Designing a minibinder against a bacterial four helix bundle protein

The target is a four helix bundle protein from bacteria, and the chain used here may be one domain of it. Its binding site is a mostly helical surface that mixes hydrophobic and charged side chains.

Target sequence: MITSFKYLKVWERADQLAHKIFDMTEAFPKVYLYDLVSQLRRAALSIPTNIAEGCASVHSSEFLQFLNIARRSLSETQYLVGFAFRRQLIQQAELLELESLFIEISKMLNSLMASIRRKKRPLSSLPLTTQHLTLPPG

The starting design, an 83-residue minibinder: DDDDDDDDDDEEEEEEEEEEDSEEELELLIEILKETIEALERPLEKLRSSPDAGDEDVQYFISHIRMFLSFMKRLLREAEAAQ

The two are predicted to dock like this:
């Protein structure tokens, strides 16, 4: 329930990013179609797809693996967008919009992964009194 | 007398290069779209068959995945029609 809501928020932003990347790259000169555009679109689409795959995972370790792939794909997308900006393929206004999304998605992914890792930690790594206090009241 | 002789478009050489690059772009786009569609259909199926499928948040997430998937499938149809 709580994890599903966090997933939905980060997935919505990743979906928004993917749409922006597709719109942006439609205007790129064709010399970039084979390498830059295809790599940028693949990296951008990988973010929401891996977030969704993690959401469907039964095990926390599988969940974390998919989220880590999404985070790496976000980093690749960010690098390729920066490259496109340095090649003057996009304007500063477009870069700033995309950077805002990169920051937001990165923070959400890190927060979600940290939350999953805390649930995965064995109870033996906690003080015994904390273990007793974390049991259901009743 | 009208003297409206238009010459042919001066973009013919660019169009020929565009046509060749466009074929490679379409093949790459189709590959990317097929991979993305396949990668989304699995989690969608798992969510729909999940014990939590009746949850309002899960249904909202399912509907968002379906909308994105529909967008990808539309792009794929358009790309394949352009081949």
């Amino acid at each position: 329930m709580i994890t599903s809501f966090k997933y939905l928020k980060v997935w919505e932003r990743a979906d928004q990013l993917a749409h922006k990347i597709f719109d942006m790259t439609e205007a790129f000169p064709k010399v970039y179609l084979y390498d830059l555009v295809s790599q940028l679109r693949r990296a951008a689409l990988s973010i929401p797809t891996n977030i969704a795959e993690g959401c469907a995972s039964v095990h926390s370790s599988e969940f974390l693996q998919f989220l880590n792939i999404a985070r790496r794909s976000l980093s690749e997308t960010q690098y390729l967008v920066g490259f496109a900006f340095r090649r003057q393929l996009i304007q500063q206004a477009e870069l700033l919009e995309l950077e805002s999304l990169f920051i937001e998605i990165s923070k959400m992914l890190n927060s979600l992964m940290a939350s999953i890792r805390r649930k995965k930690r064995p109870l033996s790594s906690l003080p015994l009194t904390t273990q007793h206090l974390t049991l259901p009241p009743g | 007398d009208d003297d409206d002789d238009d010459d042919d478009d001066d973009e013919e050489e660019e169009e020929e290069e565009e046509e060749e690059d466009s074929e490679e772009e379409l093949e790459l786009l189709i590959e990317i779209l097929k991979e993305t569609i396949e990668a989304l259909e699995r989690p969608l199926e798992k969510l729909r068959s999940s014990p939590d499928a009746g949850d309002e948040d899960v249904q909202y997430f399912i509907s968002h995945i379906r909308m994105f998937l529909s967008f990808m499938k539309r792009l794929l149809r358009e790309a394949e029609a352009a081949q």

The binder lays two helices across the site. The first runs from target K30, L33 and Y34, past target R42, to target A52, E53 and A56. The second covers target L8, W11, H19 and F22, largely with aromatic side chains. All structures and effects here come from comparing computed models of the interface, not from measurement. Each mutant is made from the best design so far and compared with it, and its mutations are kept only if it ranks higher.

The first mutant, E18D, ranks about the same as the starting design. Binder E18, in the first helix, rests against target K30. Aspartate keeps the charge but is one carbon shorter and makes no lasting contact, which suggests that the contact with K30 contributes little.

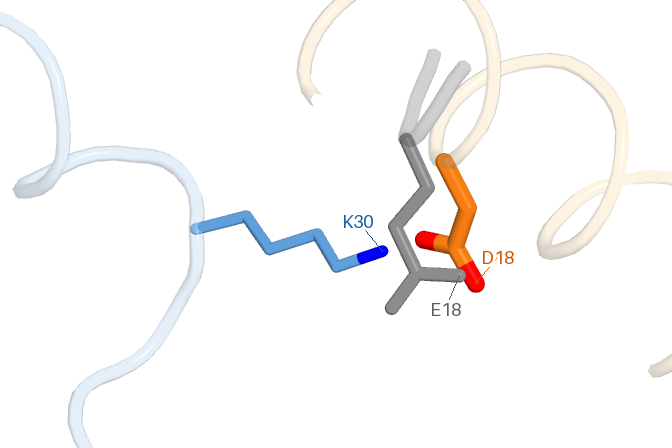
E18D beside target K30, with the old side chain in gray, the new one in orange and target residues in blue. These views use one predicted model apiece and draw its polar contacts as dashes; a bond that most other predictions lack is treated as absent in the text.

L28N leaves predicted binding essentially unchanged. The leucine, also in the first helix, lies against target Y34 and S38. Asparagine is similar in size but polar, and this mutant cannot be placed reliably on the target, so the contacts do not explain why it is tolerated.

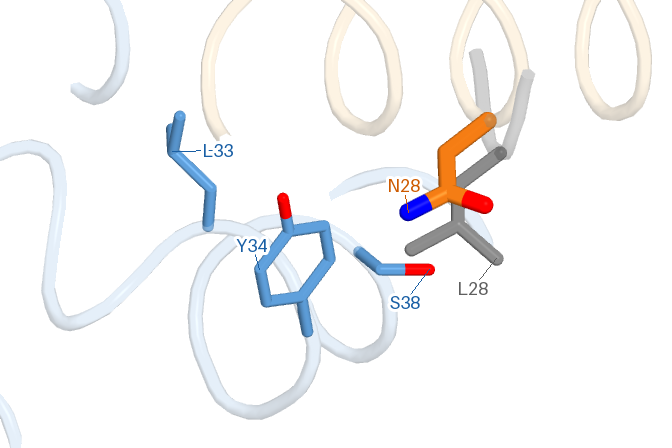
L28N with target L33, Y34 and S38.

E18L ranks level with the starting design. A hydrophobic side chain replaces the acid next to target K30, and the modelled arrangement is uncertain. Together with E18D, this suggests that neither the reach nor the charge of binder E18 matters much.

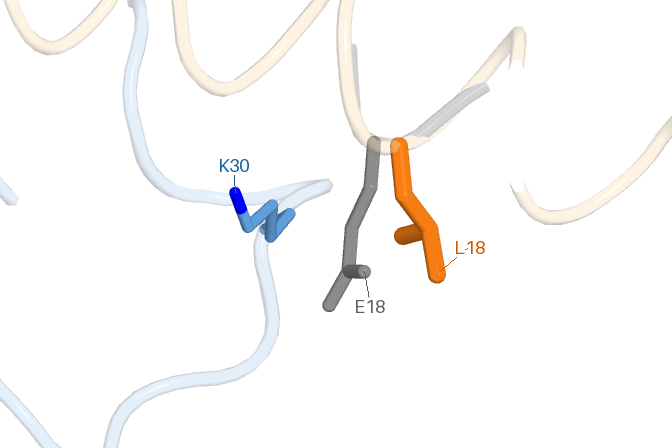
E18L near target K30, overlaid on the earlier design's pose.

E25Y/I32D is predicted to diminish binding. In the first helix, binder E25 touches target L33, and I32 sits against target S38 and R42. An aspartate near an arginine may look attractive, but it removes hydrophobic surface and favors a helix less. No dependable structure emerges, and the loss cannot be assigned to either mutation alone.

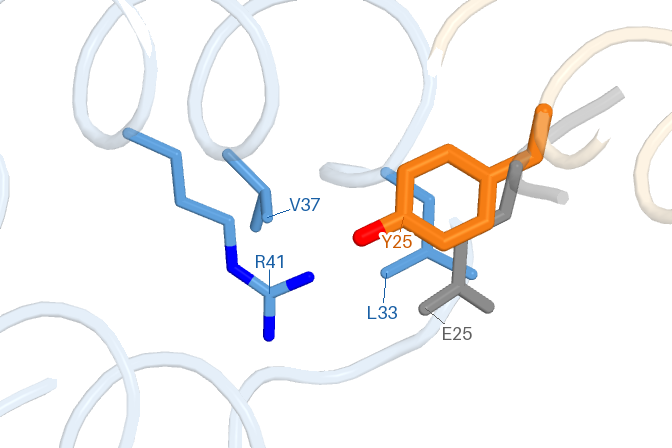
E25Y with target L33, V37 and R41, overlaid on the earlier design's pose.

With E25K, the design is expected to be a weaker binder. The mutation reverses the charge of the side chain beside target L33. Where the lysine settles is unclear, but repulsion from nearby target R41 is a plausible cause.

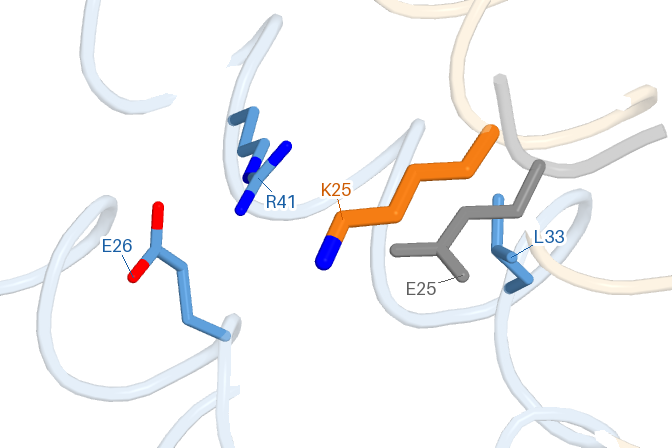
E25K with target E26, L33 and R41.

S22E/A39H makes no appreciable difference to the ranking. Binder S22 hydrogen bonds to target K30, while A39, further along the first helix, only grazes target T49 and E53. Glutamate could in principle pair with the lysine, but the model is too uncertain to show what either new side chain does.

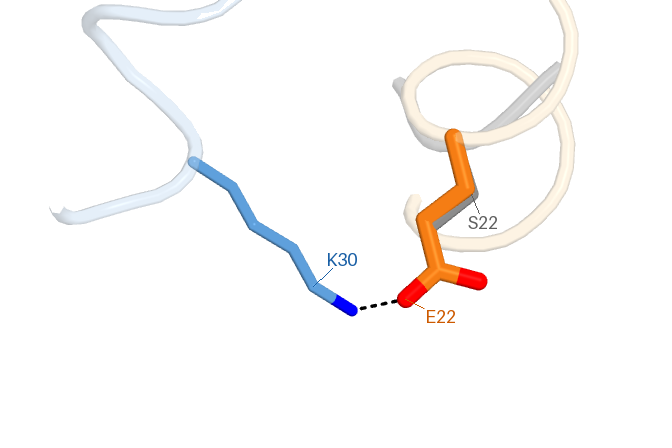
S22E beside target K30.

A39S/F68Y ranks lower. Binder A39 makes only light contact, whereas F68, in the second helix, nestles among target W11, D15, A18, L45 and P48. Adding a hydroxyl there may crowd the pocket or bury a polar group without a partner. That remains an inference, since the mutant has no trustworthy pose and the serine may contribute.

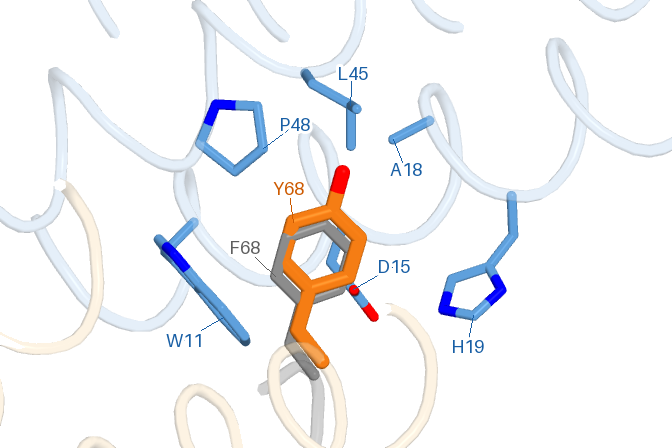
F68Y among target W11, D15, A18, H19, L45 and P48, overlaid on the earlier design's pose.

The mutation P43L is predicted to diminish binding. Binder P43 lies within the first helix, against target A52 and E53. Leucine normally suits a helix better than proline, so the loss may reflect too little room for a large side chain, although its position is not modelled with confidence.

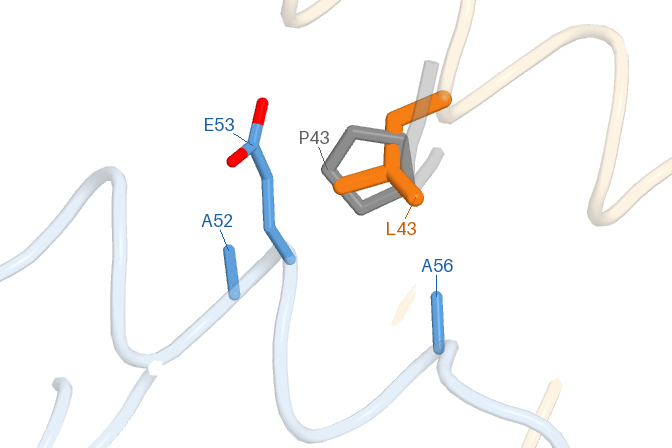
P43L with target A52, E53 and A56.

E25Y/L28I is predicted to boost binding and becomes the best design so far. Where glutamate touched target L33, binder Y25 lies against target L33, V37 and S38 and hydrogen bonds to target R41. Tyrosine seems to suit this patch, offering a ring to the hydrophobic residues and a hydroxyl to the arginine. Binder I28 keeps the contact with target Y34 but gives up S38. The contacts point to the tyrosine, though neither mutation is tested alone. They also cast suspicion on I32D in the earlier pair containing E25Y.

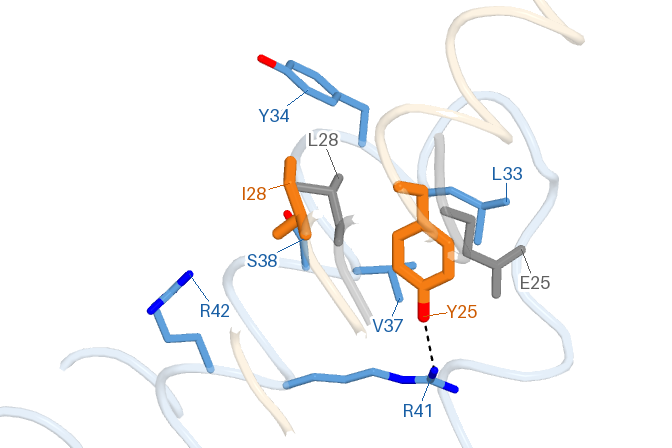
E25Y/L28I with target L33, Y34, V37, S38, R41 and R42.

L47V, made on this new background, ranks far lower. Binder L47, late in the first helix, now only brushes target C55, and the valine mutant has no reliable placement. So slight a contact does not explain so large a loss. Valine is shorter and branches close to the backbone, so it may disturb the binder's own helix or core.

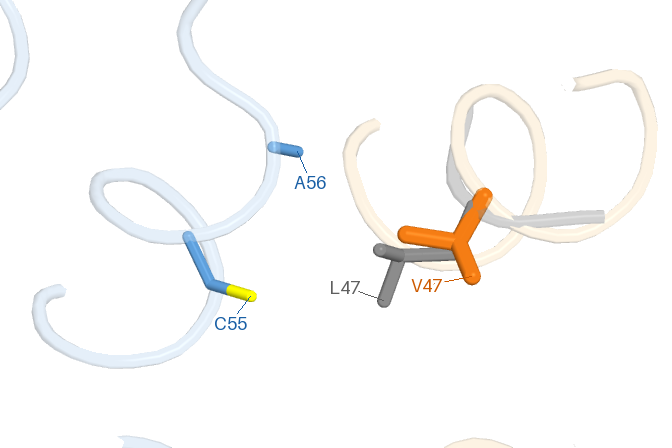
L47V near target C55 and A56, overlaid on the earlier design's pose.

The Y25W mutant is expected to be a much weaker binder. Tryptophan is still aromatic, but it is bulkier and has no hydroxyl. The model cannot settle on an arrangement, yet a reasonable reading is that the larger ring fails to reproduce tyrosine's fit against target L33, V37 and S38 or its hydrogen bond to target R41.

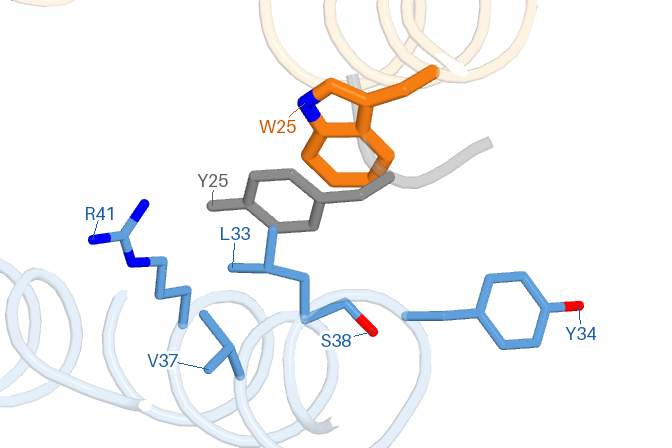
Y25W with target L33, Y34, V37, S38 and R41, overlaid on the earlier design's pose.

E31D/A39M ranks lower than the best design so far. Binder E31, in the first helix, just reaches target R42, and aspartate holds no steady contact. Methionine at 39 turns a glancing contact with target T49 into real packing, but in the second helix binder F61 loses target Y7. Added bulk may shift the binder on the site, though the two mutations are not separated.

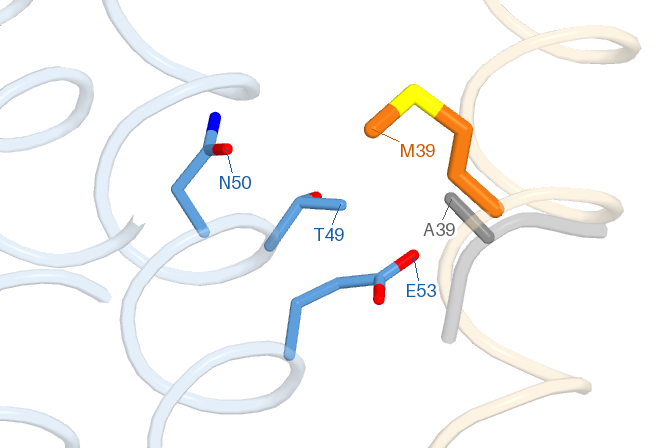
A39M with target T49, N50 and E53.

Predicted binding holds steady with E24M. Glutamate and methionine both lean on target Y34 from this position in the first helix, so making the contact more hydrophobic brings no evident benefit.

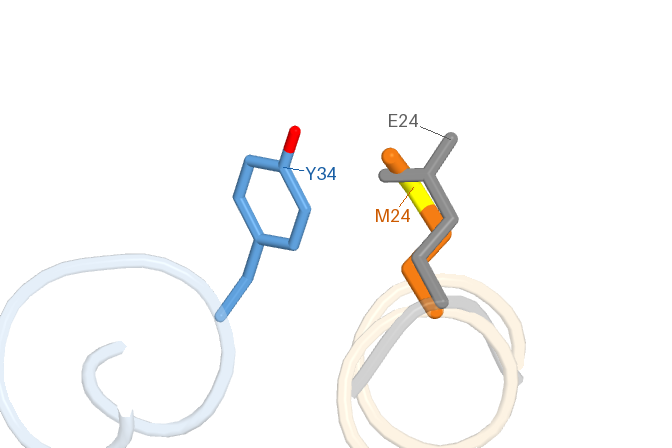
E24M beside target Y34.

E35Q is predicted to diminish binding. Binder E35, in the first helix, forms a salt bridge with target R42. Glutamine has nearly the same shape but no charge, so losing the ion pair is the likely cause, even though the mutant's own contacts are uncertain.

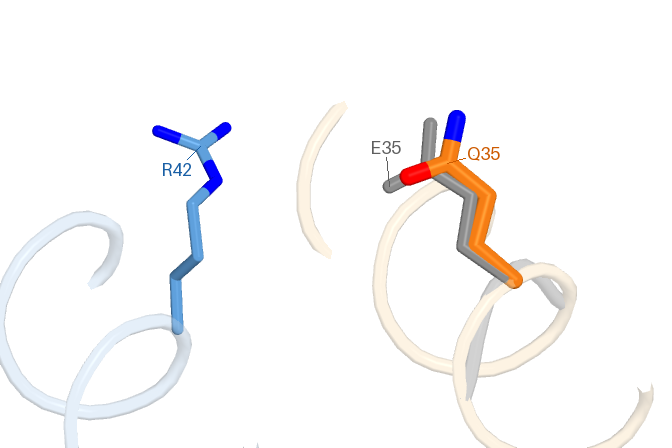
E35Q beside target R42.

E24K ranks alongside the best design so far. Lysine still rests on target Y34, while binder F61 loses target Y7 and binder H64 loses target L8. Position 24 thus accepts a long side chain that is negative, neutral or positive. The result also suggests that losing the Y7 contact does not by itself account for the outcome of E31D/A39M.

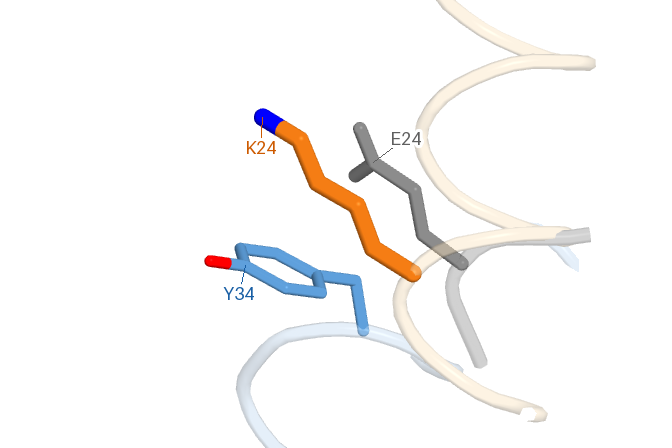
E24K beside target Y34.

F71W is predicted to boost binding greatly, and it joins E25Y/L28I in the best design so far. Phenylalanine at this position in the second helix contacts only target H19, whereas tryptophan spans target A18, H19 and F22. The larger ring probably covers hydrophobic surface that phenylalanine cannot reach. Compare Y25W: the value of a large aromatic depends on the surface it faces.

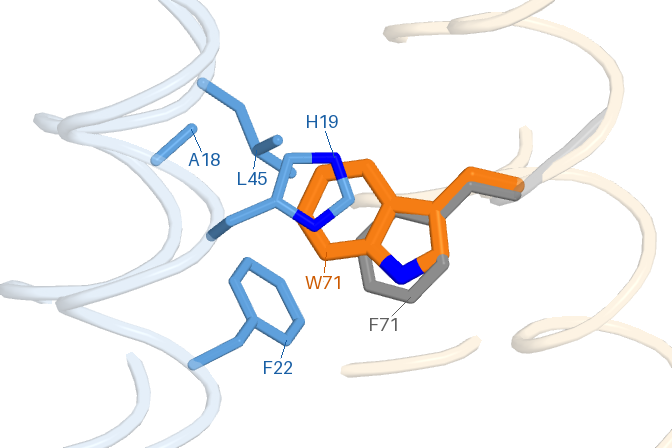
F71W with target A18, H19, F22 and L45.

With S22K/A39G, the ranking hardly moves. Binder S22 by now only skims target K30 and L33, and lysine finds no stable partner. Glycine at 39 stays in marginal contact with target T49 and E53, as alanine does. Binder F68 gains a contact with target A18, but with no net predicted benefit the pair is not kept.

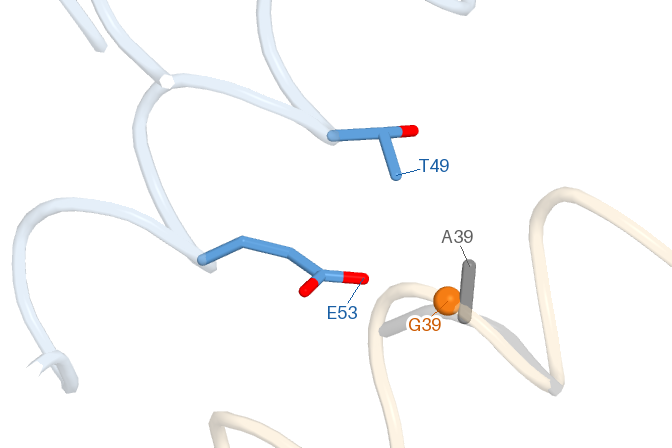
A39G with target T49 and E53.

D57E is expected to bind about as well as the best design so far. Binder D57, early in the second helix, lies against target F5, and the longer glutamate instead hydrogen bonds to target S4. The exchange appears to be an even one, and aspartate stays.

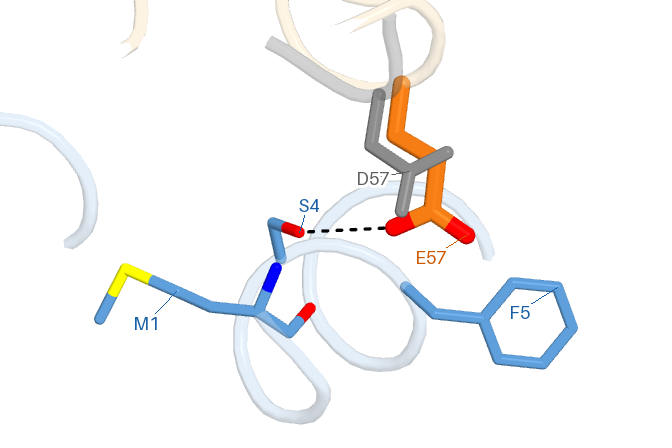
D57E with target M1, S4 and F5.

P43A ranks higher and is carried forward. Alanine keeps proline's contacts with target A52 and E53, and new ones appear elsewhere: binder A39 packs against target E53, binder I65 meets target A52, and binder D57 hydrogen bonds to target S4. Alanine restores the backbone hydrogen bond donor that proline lacks, which may let the helices seat better. Leucine restores it too, yet ranks lower in the starting design, so small size probably matters as well.

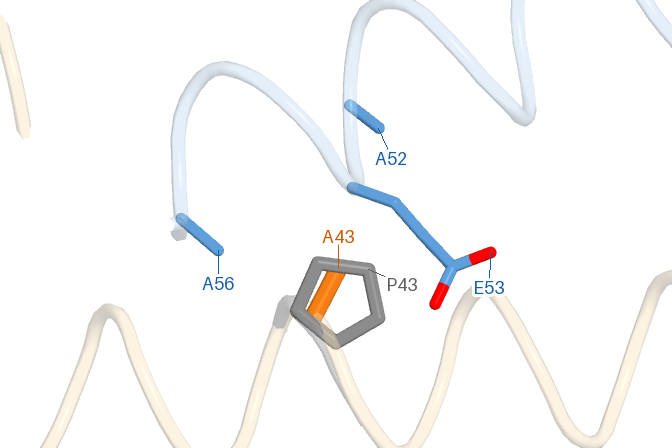
P43A with target A52, E53 and A56.

The best design overall carries E25Y/L28I/P43A/F71W. It ranks far higher than the starting design, and its interface is predicted with confidence.

Final sequence: DDDDDDDDDDEEEEEEEEEEDSEEYLEILIEILKETIEALERALEKLRSSPDAGDEDVQYFISHIRMFLSWMKRLLREAEAAQ

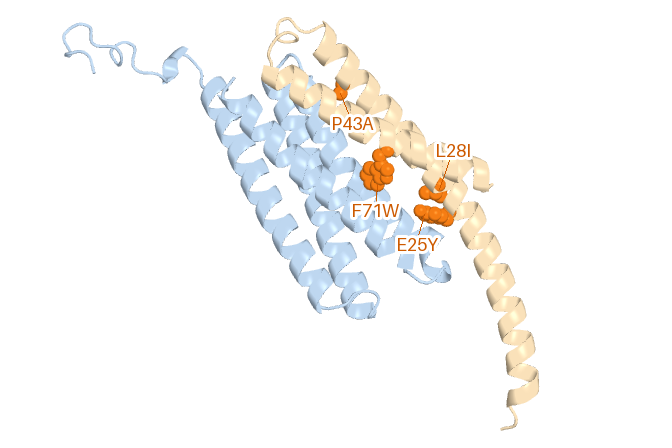
The final complex, with the target in pale blue, the binder in pale orange and the side chains changed by E25Y/L28I/P43A/F71W as orange spheres.

The predictions favor a binder with well fitted aromatic side chains on both helices. On the second, that means tryptophan at 71 across target A18, H19 and F22, and phenylalanine at 68 among target W11, L45 and P48, with binder F61, H64 and I65 also gathered around target W11. On the first, it means tyrosine at 25 against target L33, V37 and R41, accompanied by isoleucine at 28. That helix also does best with a negative charge at 35 for target R42, a small helix former such as alanine at 43, leucine at 47 and probably a hydrophobic residue at 32.

The predictions disfavor tryptophan or lysine at binder position 25, glutamine at 35, leucine at 43 and valine at 47. Aspartate at 32, methionine at 39 and tyrosine at 68 are suspect, though each appears only alongside another mutation. Binder positions 18, 22, 24 and 57 tolerate the substitutions tried, with little effect on predicted binding.